User: The target is a CS domain-containing protein.

Target sequence: YIMSSNFDEKSGTVDCKTVWGLWYQTAEEIVVEVQVPEGTRGKEVSVKISHNHVSCKLKDKVYFDGDLFEFVDTEESVWSLEDRKLVRILLAKAKKTNGTCWKSLFLDGSCAPDEWTFDQMQRKFTLEKYQVQNPGFDFSSASISGNYENGG

Starting minibinder: SNLTNLEKAEILLRMIRAAGQDPVEFVIENAKRDPSPNGAQIRLYILRLLLKEGVPIETDDLYVGPTGDSQ

Computed backbone of the complex, before any changes:
């Protein structure tokens, strides 16, 4: 029950599907989506994020509990339960400018993309790094200018 | 042309407040309408900003936590 298939291709994500949902990455973040039973309450969900580890549990069910492929910044990471059925975890990569395209979600290789999916992730990662170096590219909603007060 | 999703979230949060709207309610309603990955990241960044401000965010329709392991 994944809502992200064809529309996410147009929105520019390359999803790695798992038994519990999916994850994808940008140059700066990992996003993990976990499909939970409809009507799940936030207090029933336990998400623990540390600099090298993440777990997601619903009551007694463990969706995952493992060491991450690379370090993340816990102060900039966040999770939510939306619409009572979707847990989304944003893991802020600790290395923003010198980081890598993660070959796997977990250090032990579990939830790793297949070769074709990883190649697509690398292509997108390279384009995003190019866009940061060449800020003349337009991306939607550029009509608003604001102060950037949070560290990235 | 060079706005990150975090910068967009910062601007959007200011606009929501300037319009007199509740940011938590905005996120709840936006989540029902915008399934896109960019929309999802912007909502998560808004929630992170609210958490850093100490805004309580715990309703039946939305729950958020940075529950990092401090030990």

Expert: All structures and binding outcomes here are computed predictions, not measurements.

User: Does editing the binder's Tyr45 to Arg and Asp61 to Glu strengthen binding?

Expert: Yes, predicted binding strengthens greatly. On binder helix 3, Arg45 replaces tyrosine's hydrogen bond to target Glu29 with salt bridges to target Glu29 and Glu76, plausibly suiting this acidic patch. Binder loop residue 61 trades a salt bridge with target Arg84 for a backbone hydrogen bond with target Asp83. This candidate cannot separate the edits, and both enter the current lead.

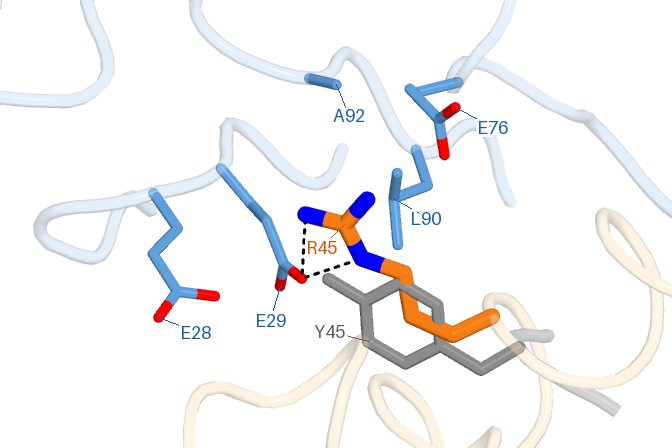
Tyr45 to Arg near target Glu29, Glu76 and Leu90, with the old side chain gray, the new orange and target residues blue. Throughout, dashed lines are the polar contacts of just the one model drawn; some don't hold up in repeat predictions, and the text doesn't count them.

User: True or false: Tyr63 to Lys would outperform the current lead.

Expert: False, it is predicted to underperform badly. This binder loop position keeps its backbone bond to target Leu81 but stops touching target Lys43, where another positive charge may be unwelcome.

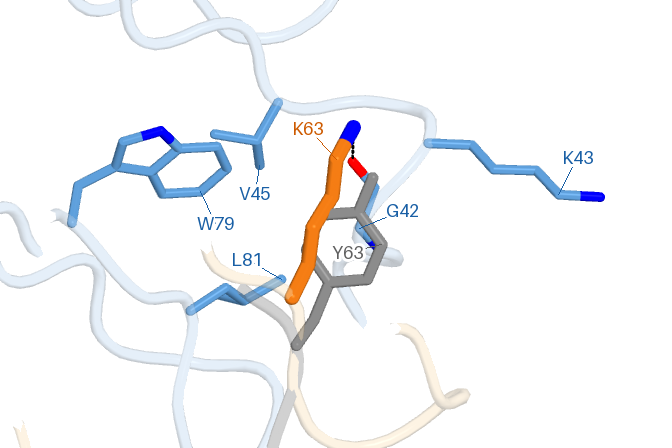
Tyr63 to Lys near target Gly42, Lys43 and Trp79.

User: If Leu44 to Val were made, would binding suffer?

Expert: Yes, modelled binding suffers severely. From helix 3, leucine rests against target Val78, Arg88 and Leu90. Valine loses Val78, probably because it is too short to span this largely hydrophobic surface.

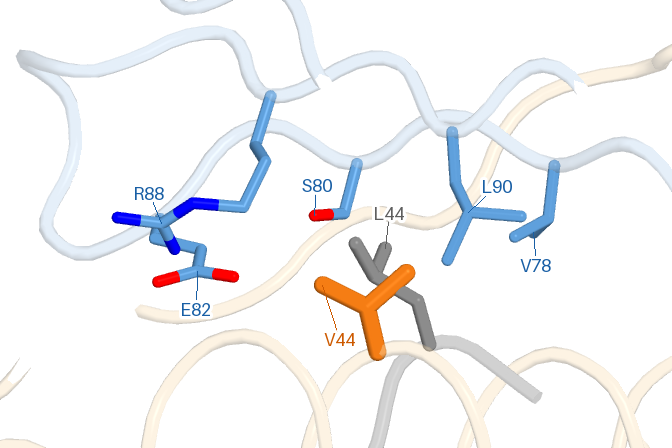
Leu44 to Val near target Val78, Arg88 and Leu90.

User: In what direction, if any, would Tyr63 to Trp move binding?

Expert: Sharply downward, in the prediction. Tryptophan retains contact with target Gly42 but gives up target Lys43 and Trp79. Being aromatic seems insufficient, as the larger ring may not fit where tyrosine does.

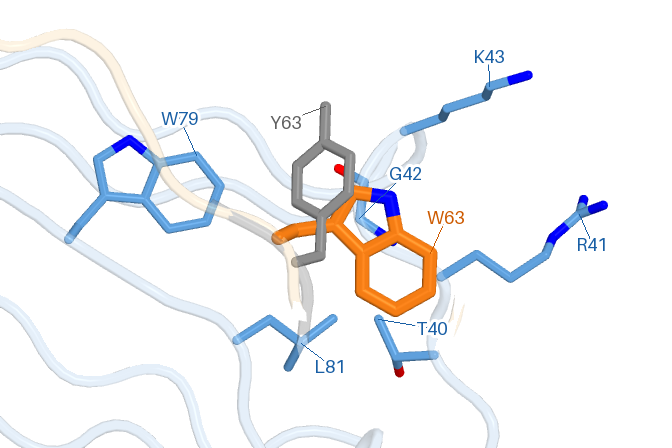
Tyr63 to Trp near target Gly42, Lys43 and Trp79.

User: Does Arg45 to Tyr do anything to binding at all?

Expert: Yes, it greatly weakens predicted binding. Tyrosine hydrogen-bonds to target Glu29, but the salt bridges to target Glu29 and Glu76 disappear. Because binder Glu61 stays, this reversal isolates Arg45 as important.

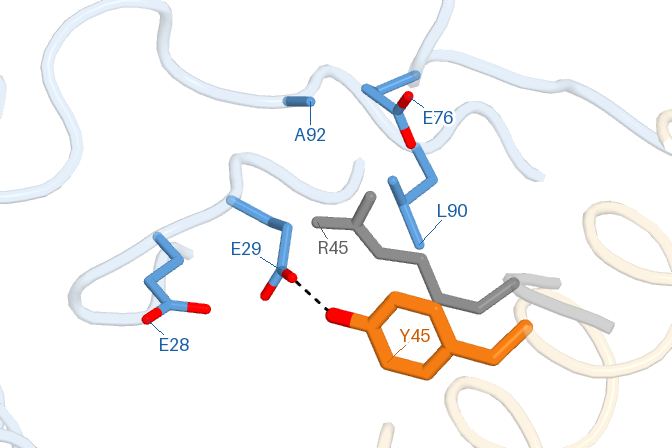
Arg45 to Tyr near target Glu29, Glu76 and Leu90.

User: Tell me whether Gly65 to Glu improves affinity.

Expert: No, predicted affinity drops steeply. Glutamate lies against target Trp79, but binder loop residues 65 and 66 lose their backbone hydrogen bonds to it. Glycine may allow a loop shape that side chains disturb.

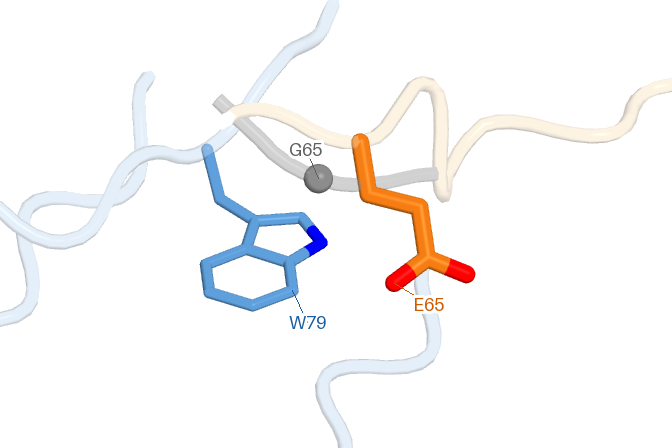
Gly65 to Glu beside target Trp79.

User: Does Thr4 to Val strengthen binding?

Expert: No, computed binding gets weaker. This loop threonine only grazes target Glu28, and valine makes no lasting contact. The pose shifts and binder Arg48 loses its salt bridge to target Glu75, but the local contacts offer little explanation.

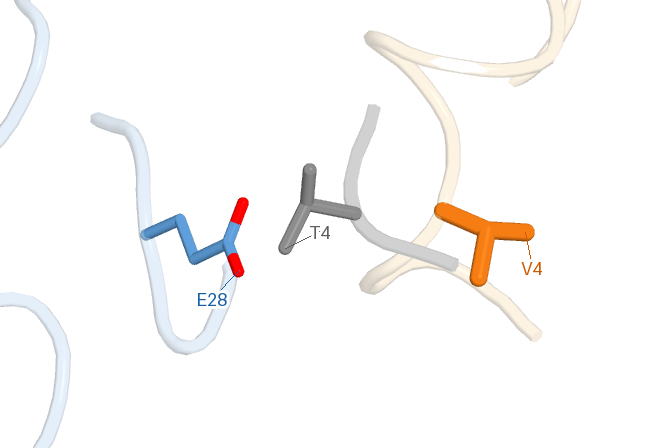
Thr4 to Val near target Glu28.

User: True or false: Arg48 to Lys would outperform the current lead.

Expert: False, the two are predicted to tie, so arginine stays. On helix 3, lysine loses the salt bridge and hydrogen bond to target Glu75. It still touches that stretch and bonds to the backbone of target Ser77, which apparently suffices.

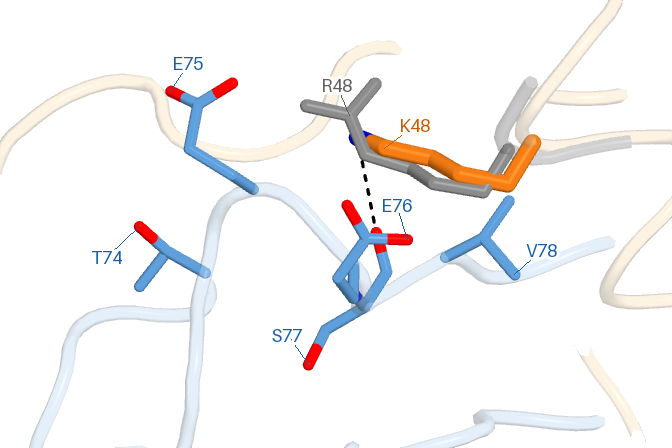
Arg48 to Lys near target Glu75, Glu76 and Ser77.

User: If Leu44 to Arg were made, would binding suffer?

Expert: Yes, predicted binding suffers heavily. Arginine loses leucine's contact with target Val78 and brings a positive charge beside target Arg88, probably adding repulsion to poorer packing.

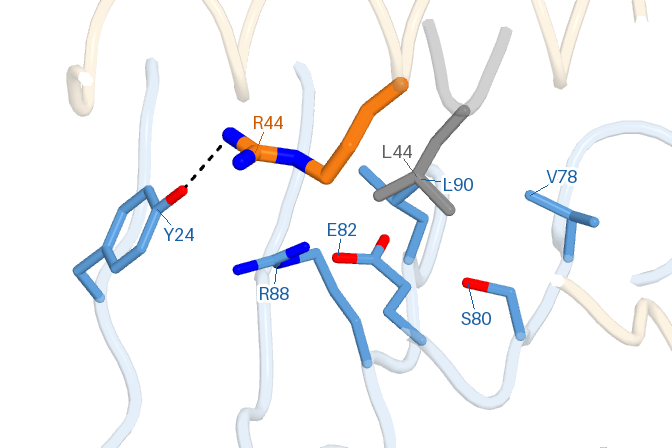
Leu44 to Arg near target Val78, Arg88 and Leu90.

User: Which way, if any, would Arg45 to Phe move binding?

Expert: Far downward, as modelled. Phenylalanine still touches target Glu29 and Leu90 but cannot form arginine's salt bridges. As with tyrosine, bulk seems no substitute for charge.

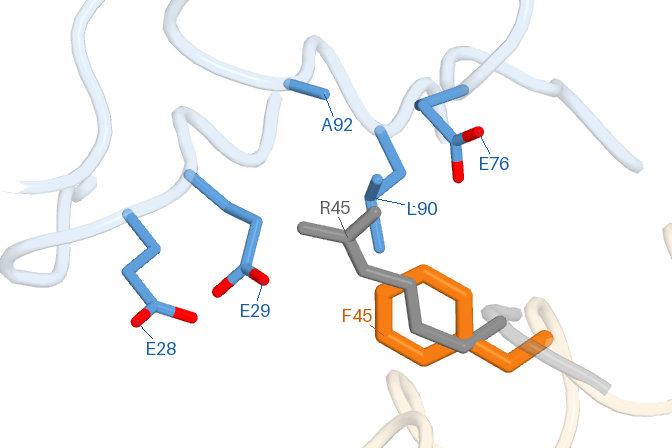
Arg45 to Phe near target Glu29, Glu76 and Leu90.

User: Does Leu51 to Tyr affect binding at all?

Expert: Not really, it is predicted to be neutral and is not kept. This helix 3 leucine merely brushes target Val78, and tyrosine finds no stable partner, so little seems at stake.

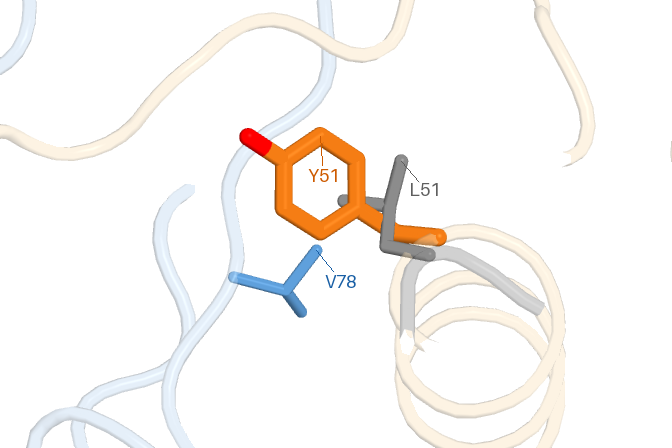
Leu51 to Tyr near target Val78.

User: Tell me whether Lys8 to Glu together with Arg45 to Val improves affinity.

Expert: No, expected affinity drops. Position 8 on binder helix 1 loses contact with target Phe139, while Val45 forfeits the salt bridges and scarcely reaches target Glu29 and Leu90. Either edit could contribute.

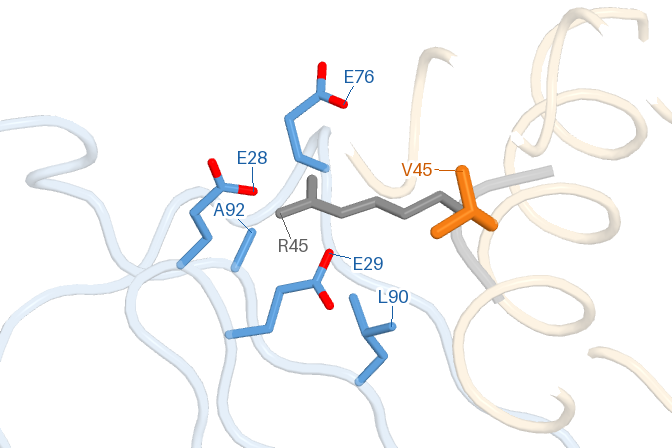
Arg45 to Val near target Glu29, Glu76 and Leu90.

User: Do Asn5 to Arg and Gly65 to Glu together strengthen binding?

Expert: No, predicted binding gets much weaker. On helix 1, binder residue 5 exchanges hydrogen bonds with target Glu28 and Glu29 for contact with target Thr26 and a salt bridge to target Glu128. Binder Glu65 again loses the backbone bond to target Trp79. That edit is very costly alone, so the effect of Arg5 remains unclear.

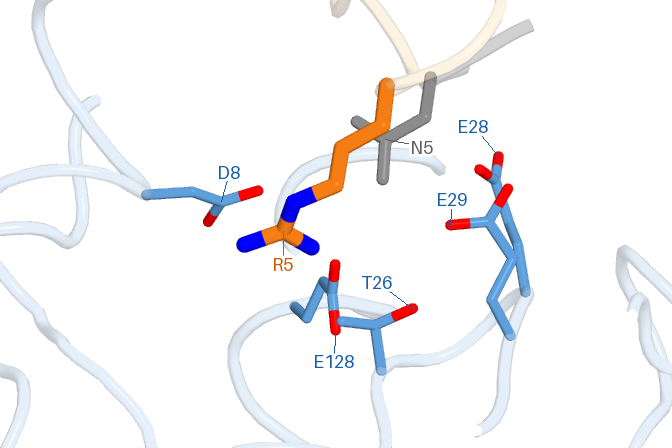
Asn5 to Arg near target Thr26, Glu28, Glu29 and Glu128.

User: True or false: Tyr63 to Ala would outperform the current lead.

Expert: False, it is predicted to fall far short. The backbone bond to target Leu81 survives, but alanine, like lysine and tryptophan, loses target Lys43. Tyrosine's particular shape probably helps seat this loop.

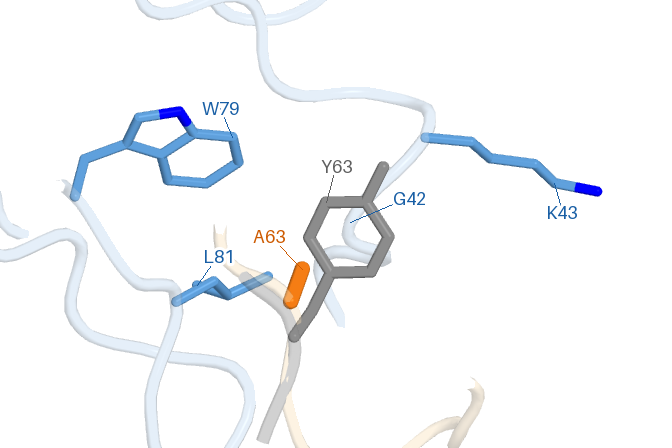
Tyr63 to Ala near target Lys43, Trp79 and Leu81.

User: If Gly65 to Trp were made, would binding suffer?

Expert: Yes, computed binding suffers greatly. Like glutamate, tryptophan leans on target Trp79 and loses glycine's backbone bond to it. Similar results from such different side chains suggest that having none matters here.

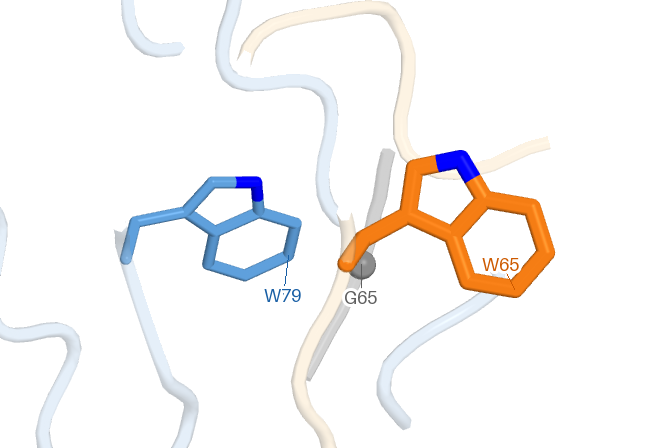
Gly65 to Trp beside target Trp79.

User: In what direction, if any, would Ser36 to Gln move binding?

Expert: Neither; predicted binding stays put, and serine remains. Neither residue holds a contact with the target from this binder loop position, which fits the tie.

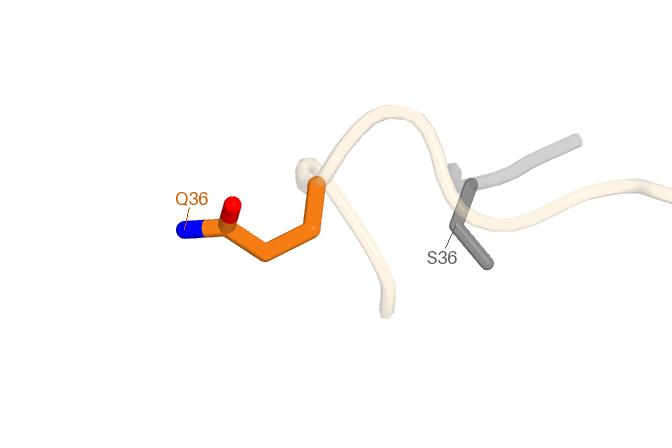
Ser36 to Gln, with the old binder overlaid on the new pose and no target residue near enough to draw.

User: Do Leu44 to Phe and Asp69 to Glu together do anything to binding?

Expert: Yes, they weaken modelled binding sharply. Phenylalanine keeps leucine's partners, yet nearby binder Pro37, Ala40 and Arg45 lose packing, perhaps because the ring displaces helix 3. Binder loop residue 69 also loses its salt bridge to target Lys48, so neither edit can be singled out.

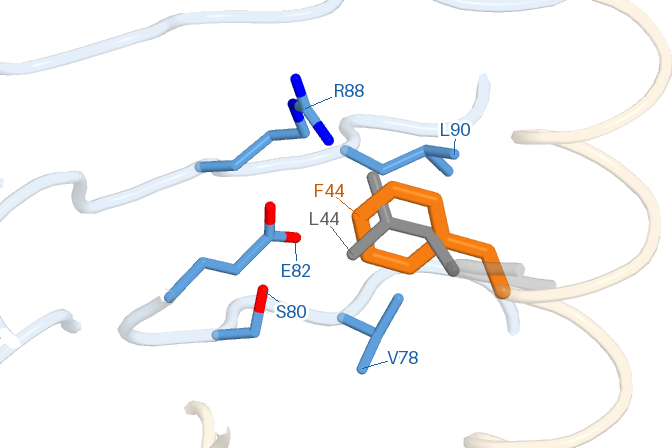
Leu44 to Phe near target Val78, Arg88 and Leu90.

User: Tell me whether Gln41 to Arg improves affinity.

Expert: Yes, predicted affinity improves, and this candidate becomes the current lead. From helix 3, glutamine only skims target Tyr24, Thr26, Glu29, Val31 and Leu90. Arginine settles against them all, adding a hydrogen bond to Tyr24 and a salt bridge to Glu29. Its reach and charge probably both help.

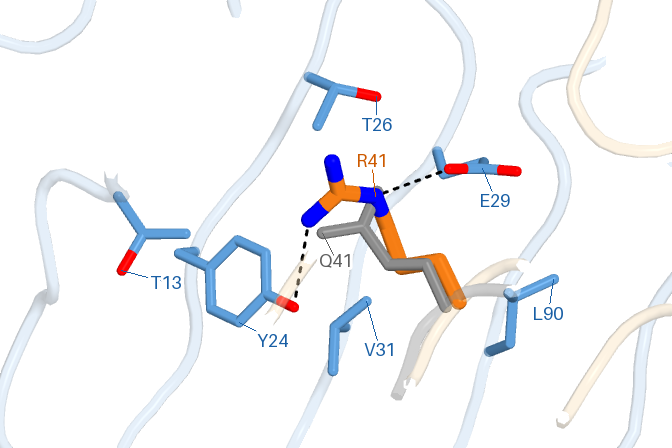
Gln41 to Arg near target Tyr24, Thr26, Glu29, Val31 and Leu90.

User: Does Met15 to Trp strengthen binding?

Expert: No, predicted binding stays about the same, so methionine remains. Neither side chain consistently engages the target from this spot on helix 1, so the added bulk seems to go unused.

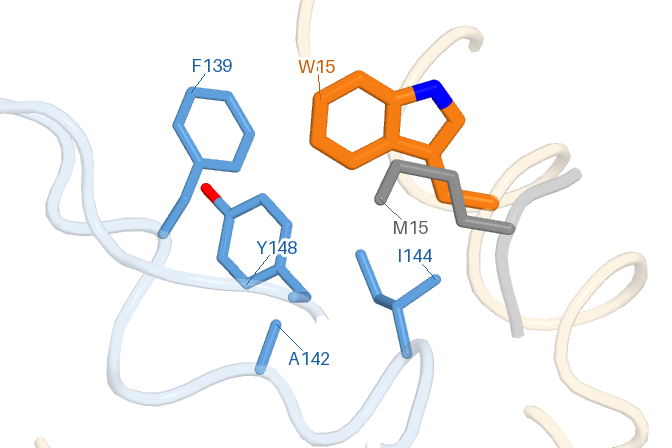
Met15 to Trp with target Phe139, Ala142, Ile144 and Tyr148.

User: Which design is best overall?

Expert: The one carrying Gln41 to Arg, Tyr45 to Arg and Asp61 to Glu. It is predicted to bind far better than the starting design, with a confidently modelled interface.

Final sequence: SNLTNLEKAEILLRMIRAAGQDPVEFVIENAKRDPSPNGARIRLRILRLLLKEGVPIETDELYVGPTGDSQ

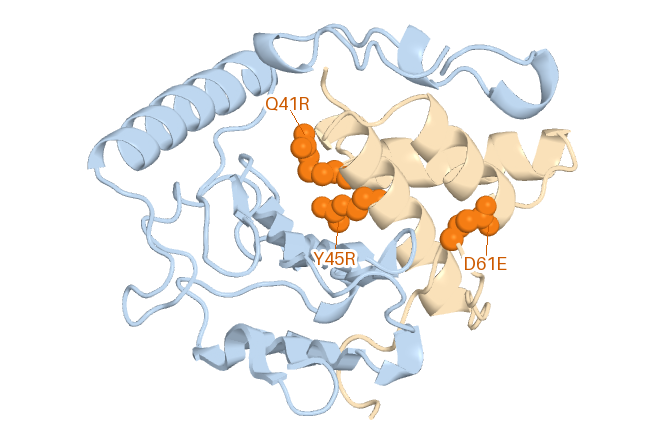
The final complex, with the target pale blue, the binder pale orange and side chains that differ from the start as orange spheres.

User: What does this target want from a binder?

Expert: On binder helix 3, the predictions favor long, positive side chains facing acidic residues: Arg41 at target Glu29, and Arg45 at target Glu29 and Glu76. Binder position 48 accepts arginine or lysine. Position 44 instead favors leucine, a medium-sized hydrophobic residue that spans target Val78, Arg88 and Leu90.

In the binder's C-terminal loop, they favor Tyr63 against target Gly42, Lys43 and Trp79, and glycine at 65. The final loop attaches through backbone hydrogen bonds from binder Glu61, Tyr63, Pro66 and Thr67. Binder Thr4 is also preferred over valine, for unclear reasons.

The predictions argue against uncharged replacements at binder position 45, valine or arginine at 44, replacing Tyr63, and adding a side chain at 65. The edits at 15, 36 and 51, which hardly meet the target, bring no predicted gain.